User: The target is a lipocalin-like domain-containing protein.

Target sequence: MKKSIIFCALLVLFCSCSNDNIKAVTTDYQGKWELYQMSGNIPNGETTGAAMEWQEYYFFNTDGSFTKSRTRNGTKTEISGTYIITKIQEESFLELTYKTNSELIGSCYGNNKEELTILPNSVLSSSWKNCDGPGLEYKKTN

Starting minibinder sequence: DEHSKQFFKDVEKFMDEVEKNSKKADPKTRKQYILWLERYQRLLEGMLAVLREKLEKAKKSGDKKTAKRLKRKIKIGAKILYRVMKLIKRLEAQ

Backbone model:
């Protein structure tokens, strides 16, 4: 037990030497999360499936990295970054930091950051809708 | 729009709750209030930046109806942002 704790502490130090003042994230969010619903302020309401203006997913890795992929008009674009989990009272969020600025970043923050609210039933909801962006809802698909 | 209207209502309701309970809040709860208010501040700042950009486009194109609607929304959002920032400062002084 104590030998395992010491070993884990040494592994944390090695991770700290690489990319890596990011705290390890739980495996609860690891995997592919696909955009399943778009909504906006137009009379048409929500769109799903092929009716959505683009297709998109995140892939979150256990090492705290992620990729975001968008397919639009047959063209696939991908970017990457890191994420952490933050909690405010009973609510939890994924806070994403991108390596570079990109049109794929759906954010109110005006920087290379993005926020997803963690909802029940394995749903992530983008906060971009709060600043005149679309409503974007993602579900875990693997 | 519906998302923005709901967002304004959520922020105002939370600020009312903070104002009602902040004197009784322990330090941990007060810190949580500040974290929520700081999140709301960032979202409001992002929203206002987008709306101001849209307002300039509406003025440039001569779309007076859209410009008037955006100016009203910006005024409401800025007023809420000001209240959020004041409340953060009050909590930090405790």
């Amino acid at each position: 037990m104590k030998k395992s704790i010491i070993f884990c502490a040494l592994l944390v130090l090695f991770c700290s030497c690489s990319n890596d003042n990011i705290k390890a994230v739980t495996t609860d969010y690891q995997g592919k999360w696909e955009l399943y619903q778009m909504s906006g302020n137009i009379p048409n309401g929500e769109t799903t499936g092929a009716a959505m203006e683009w297709q998109e997913y995140y892939f979150f890795n256990t090492d705290g990295s992620f990729t975001k992929s968008r397919t639009r008009n047959g063209t696939k674009t991908e970017i990457s970054g890191t994420y952490i989990i933050t909690k405010i009272q009973e609510e939890s969020f994924l806070e994403l930091t991108y390596k570079t600025n990109s049109e794929l970043i759906g954010s109110c923050y005006g920087n290379n950051k993005e926020e997803l609210t963690i909802l029940p039933n394995s749903v992530l909801s983008s906060s971009w809708k709060n600043c005149d962006g679309p409503g974007l809802e993602y579900k875990k698909t693997n | 729009d519906e998302h923005s209207k709901q967002f304004f209502k959520d922020v105002e309701k939370f600020m009312d709750e903070v104002e009602k309970n902040s004197k009784k809040a322990d330090p941990k709860t007060r810190k949580q209030y500040i974290l929520w208010l700081e999140r709301y501040q960032r979202l409001l700042e992002g929203m206002l930046a987008v709306l101001r950009e849209k307002l300039e486009k509406a003025k440039k194109s001569g779309d007076k109806k859209t410009a008037k609607r955006l100016k009203r929304k910006i005024k409401i959002g800025a007023k809420i942002l000001y209240r959020v920032m004041k409340l953060i400062k009050r909590l930090e002084a405790q």

Model: Every structure and binding outcome here is a computed prediction, not a measurement.

User: What does Q32->I do in the binder's second helix?

Model: It is predicted to be neutral, so the starting sequence remains the working design. Isoleucine still touches target Q89 but cannot make glutamine's hydrogen bond to its backbone, and binder W36 stops packing against Q89. That bond appears dispensable here.

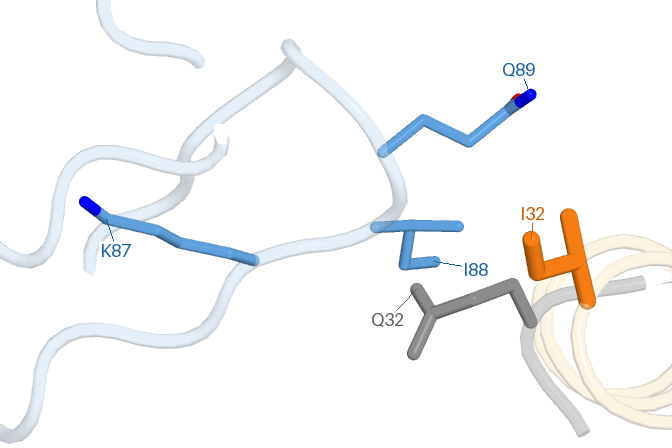
Q32->I near target K87, I88 and Q89, with the old side chain gray, the new one orange and target residues blue. Only one of the repeated predictions is pictured each time, with dashes for its possible hydrogen bonds; only those that persist from model to model count as bonds in the text.

User: And M47->L, further along that helix?

Model: This is a large predicted gain, and the mutant becomes the working design. Both side chains rest against target C131, so the contacts alone don't explain it. Branched, less flexible leucine may fit that hydrophobic spot better.

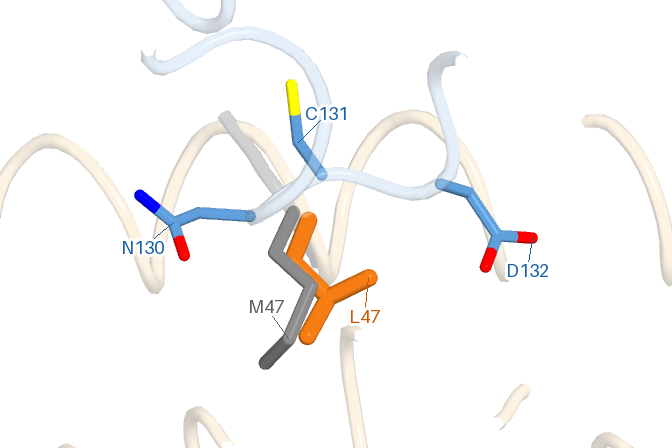
M47->L beside target N130, C131 and D132.

User: What about F14->Y in helix 1, with L35->V, V50->F and K54->L in helix 2?

Model: The mutant scores far below the working design and is dropped. No reliable binding mode emerges. Previously, binder L35 leaned on target I88 and binder K54 formed a salt bridge with target D132, while the other two only grazed the target. Leucine cannot keep that charge pair, but no single swap can be blamed.

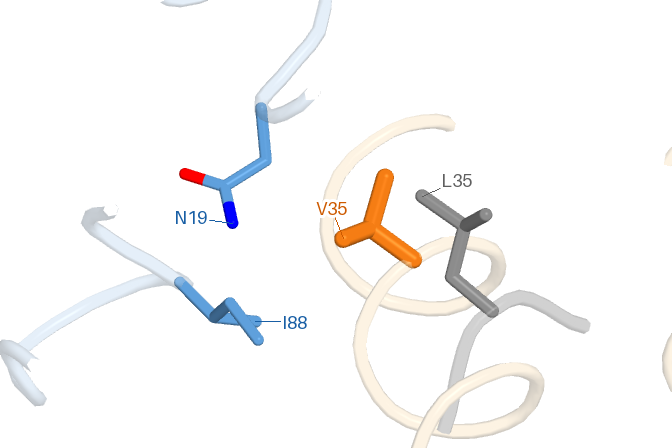
L35->V with target N19 and I88.

User: How do E2->H in helix 1 and K73->R in helix 3 fare?

Model: Together they are predicted to be beneficial, and both carry forward. Binder H2 keeps the contact with target P43 and adds a backbone-to-backbone hydrogen bond with target N41. Where lysine hardly reached target D132, the longer R73 forms a salt bridge. Either could account for the gain.

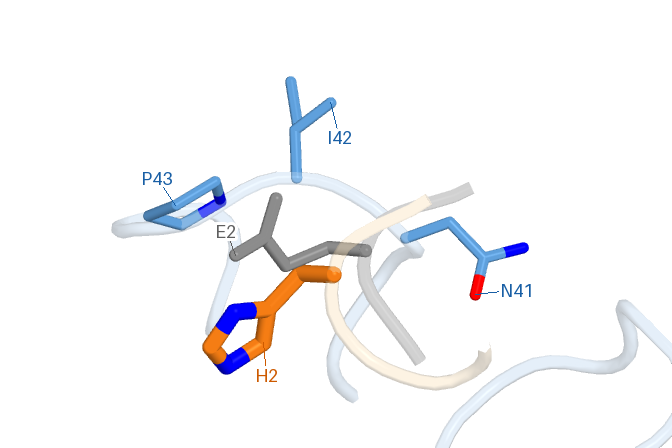
E2->H alongside target N41, I42 and P43.

User: Take K31->G, W36->F, R42->Q and L43->V, all in helix 2.

Model: That is a large predicted loss, so none is kept. Binder F36 retains tryptophan's packing on target I88, E91 and F93 but loses Q89, hydrogen bond included. Binder Q42 and V43 still meet target Y109, and V43 adds N130. G31 gives up a faint touch on target N19, and binder H2 loses its contacts. Glycine and valine both favor helices less than the residues they replace, which may contribute.

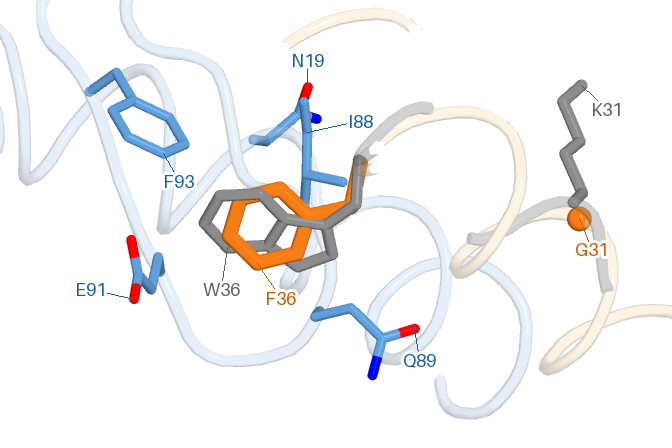
W36->F and K31->G with target N19, I88, Q89, E91 and F93.

User: What happens with Y33->M in helix 2 and K71->L in helix 3?

Model: The pair scores below the working design and is set aside. The binder shifts on the target, and M33 lacks tyrosine's light contact with target Q89. Binder position 71 makes no lasting target contact either way.

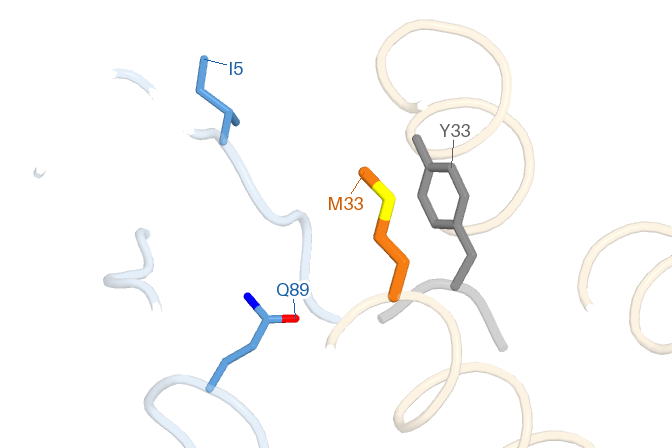
Y33->M with target I5 and Q89.

User: And K31->W, R39->K, G46->R and L47->F in helix 2?

Model: They are predicted to be strongly deleterious and are discarded. The mutant has no dependable placement on the target. Binder R39 had lain against target I88 and F93 while pairing with E115, and lysine keeps the charge but lacks arginine's flat, branched tip. Bulkier residues at binder 46 and 47 might also crowd target C131, while position 31 only brushed target N19. The causes can't be separated.

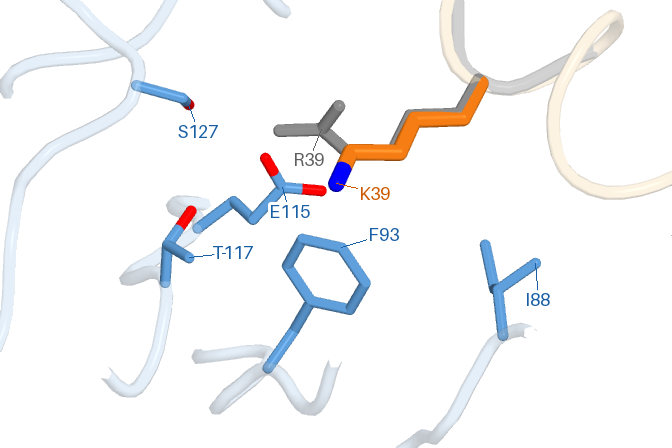
R39->K, overlaid on the earlier design's pose, with target I88, F93, E115, T117 and S127.

User: What does K86->R do in helix 3?

Model: It scores about level with the working design and isn't adopted. Neither side chain holds a target contact, and the positive charge is preserved.

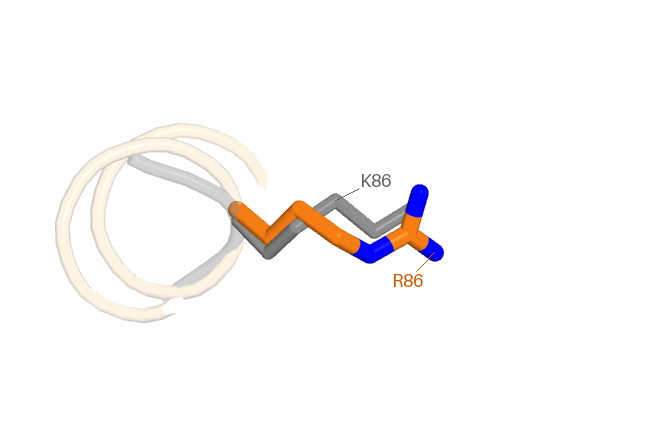
K86->R, with no target residue near enough to draw.

User: What about Y33->M alone?

Model: It is a predicted loss, so tyrosine stays. Methionine leaves target Q89 and meets the target's F14 instead. Binder H2 also loses its backbone bond to target N41, and binder R39 no longer packs against target E115. Tyrosine may help seat the binder despite touching the target so lightly.

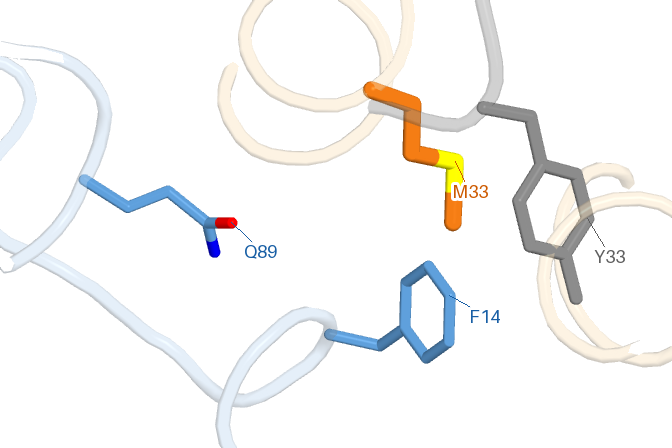
Y33->M with the target's F14 and Q89.

User: And K71->L alone?

Model: This swap is predicted to be neutral and is left out. Position 71 again stays clear of the target, which points to Y33->M as the source of the pair's loss.

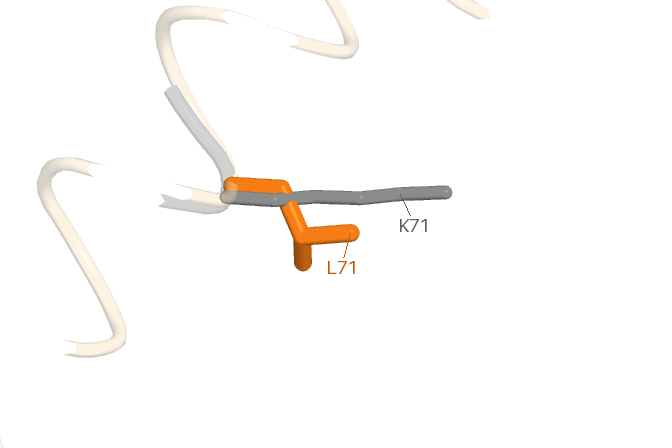
K71->L, with no target residue within drawing range.

User: How does R39->N in helix 2 do with R73->K in helix 3?

Model: The mutant scores far below the working design, and both arginines stay. The prediction finds no convincing pose. Short, uncharged asparagine cannot reproduce the salt bridge to target E115, and lysine at binder 73 previously fell short of pairing with target D132. The swaps thus put both charge pairs at risk.

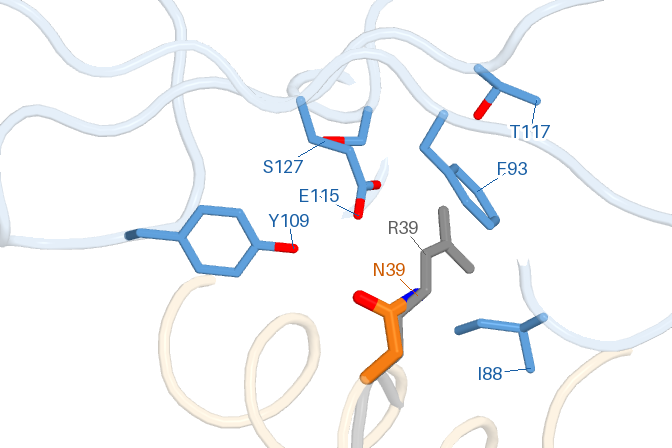
R39->N, superimposed on the earlier design's pose, with target I88, F93, Y109 and E115.

User: What about K54->H in helix 2?

Model: It is predicted to be deleterious and isn't kept. Lysine's salt bridge to target D132 dwindles to a glancing touch. Histidine is shorter and mostly uncharged at neutral pH, so it is probably a poor partner for this aspartate.

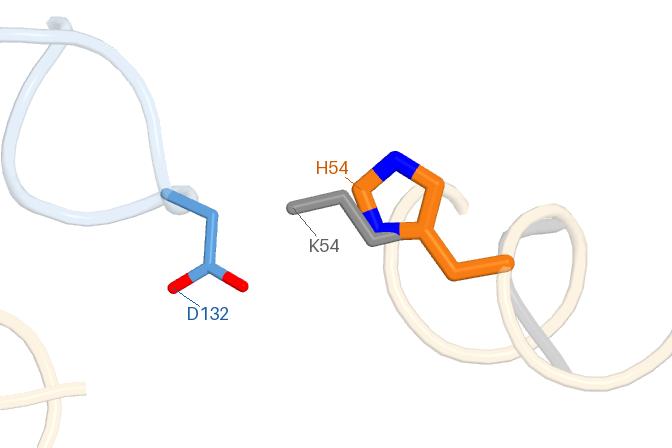
K54->H near target D132.

User: And K54->H together with K68->E in helix 3?

Model: This is also a predicted loss, leaving the working design unchanged. Binder H54 has no stable contact with target D132, and binder H2 loses its bond to target N41. Position 68 stays off the target with either charge, and the missing salt bridge may be explanation enough.

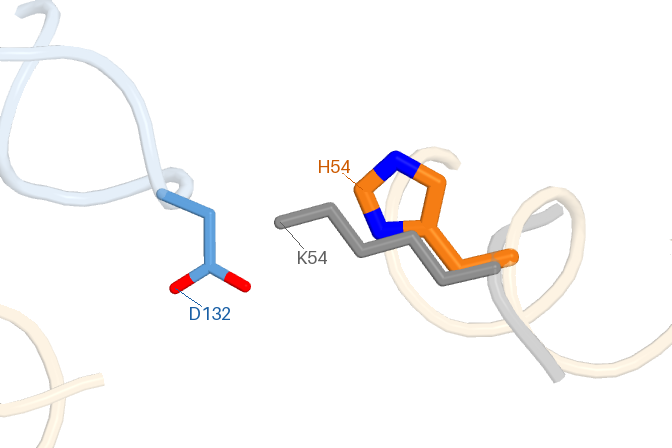
K54->H and target D132 in the mutant that also carries K68->E.

User: What of K23->N in helix 1, T29->E and W36->A in helix 2, and R69->K in helix 3?

Model: The mutant scores above the working design and replaces it. Alanine gives up tryptophan's broad packing and hydrogen bond, only skimming target I88 and Q89, and binder L35 and R39 also come off I88. Meanwhile binder F14 and Y33 settle against target Q89, and E29 brushes it. Positions 23 and 69 remain out of contact. Removing the bulky ring may let Q89 nestle against the other aromatics, though no mutant isolates that swap.

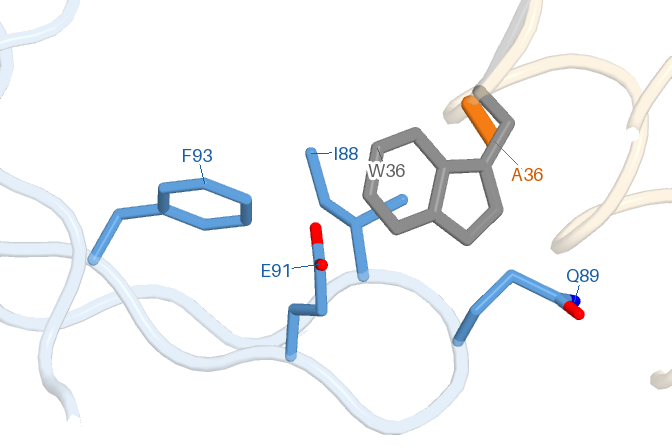
W36->A facing target I88, Q89, E91 and F93.

User: How about D1->H at the N-terminus, with K28->R, Y33->S and G46->Y in helix 2?

Model: A large predicted loss rules these out. Binder Y46 spreads over target C108, Y109, G110 and C131, which glycine at most grazed, but binder L43 loses Y109, so the ring may displace useful packing. Binder S33 trades packing on target Q89 for a hydrogen bond. H1 removes a negative charge near target D132 but loosens the contact with N41, and position 28 stays off the target. Which swap matters most is unclear.

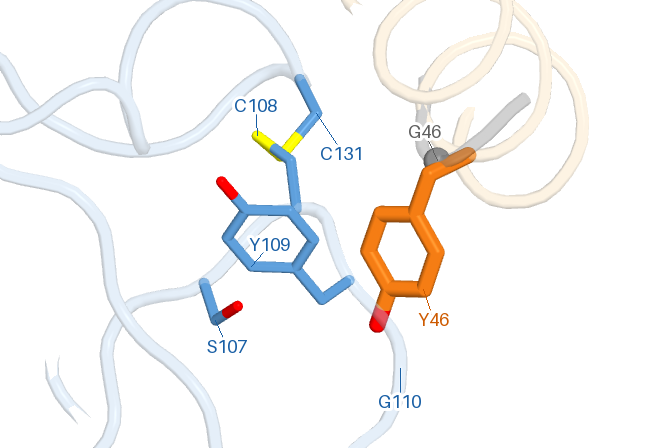
G46->Y with target S107, C108, Y109, G110 and C131.

User: And H3->S in helix 1, with K28->H, Q32->M and Y33->L in helix 2?

Model: These are predicted to be highly deleterious, and none carries forward. No trustworthy complex forms. Binder H3 had hydrogen-bonded to target S39 and the G40 backbone while resting against K129, a span serine is probably too small to cover. The swaps at binder 32 and 33 also alter the contacts with target Q89, so blame remains uncertain. K28 had no target contact to lose.

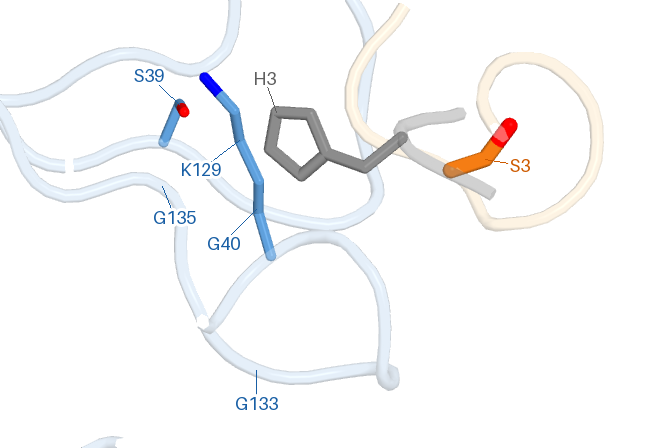
H3->S, placed on the earlier design's pose, with target S39, G40, K129, G133 and G135.

User: What does R39->F do in helix 2?

Model: It scores far below the working design and is rejected. This swap alone leaves the binder without a credible pose. Phenylalanine could in principle pack against target F93, as arginine does, but cannot pair with target E115. Since the mutants with lysine or asparagine here also lost their pose, the site seems to need both arginine's charge and its shape.

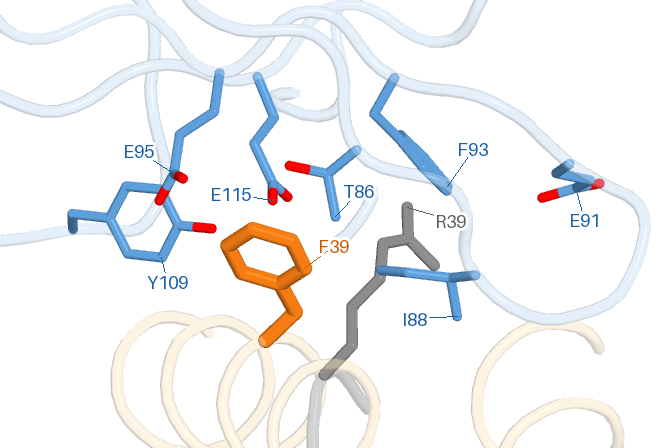
R39->F, overlaid on the earlier design's pose, with target I88, E91, F93, Y109 and E115.

User: Which design comes out best overall?

Model: The one carrying E2->H, K23->N, T29->E, W36->A, M47->L, R69->K and K73->R. It scores far above the start, with a confidently predicted interface.

Final sequence: DHHSKQFFKDVEKFMDEVEKNSNKADPKERKQYILALERYQRLLEGLLAVLREKLEKAKKSGDKKTAKKLKRRIKIGAKILYRVMKLIKRLEAQ

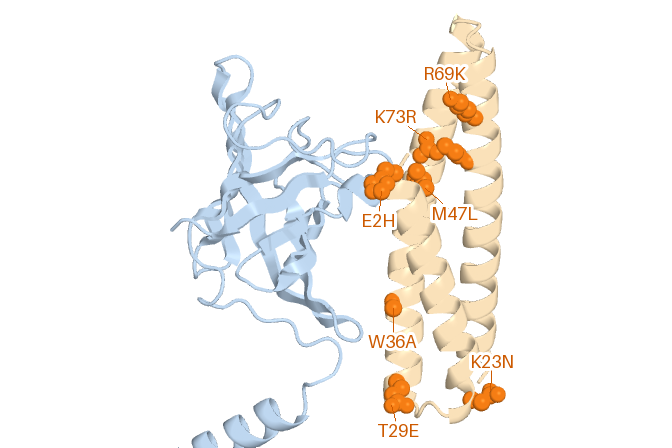
The whole final complex, with the target pale blue, the binder pale orange and side chains that differ from the start as orange spheres.

User: What does this target want from a binder?

Model: The predictions favor long, positive side chains facing its acidic residues: binder R39 at target E115 and F93, and binder K54 at target D132. They also favor leucine over methionine at binder 47, against target C131, and tyrosine over methionine at 33, beside target Q89.

Other features have less direct support because they changed only in groups or not at all. Binder R73 also pairs with target D132, R42 and L43 cover target Y109, and F7 and F14 meet target N130 and Q89. Binder H2 and H3 sit along the target's stretch from S39 to P43. Position 36 can be small, at least alongside its accompanying swaps.

The predictions argue against replacing R39 or removing the charge at 54, and more tentatively against bulk at 46 or a small residue at 3. The swaps tried at 71 and 86, away from the interface, make no appreciable predicted difference.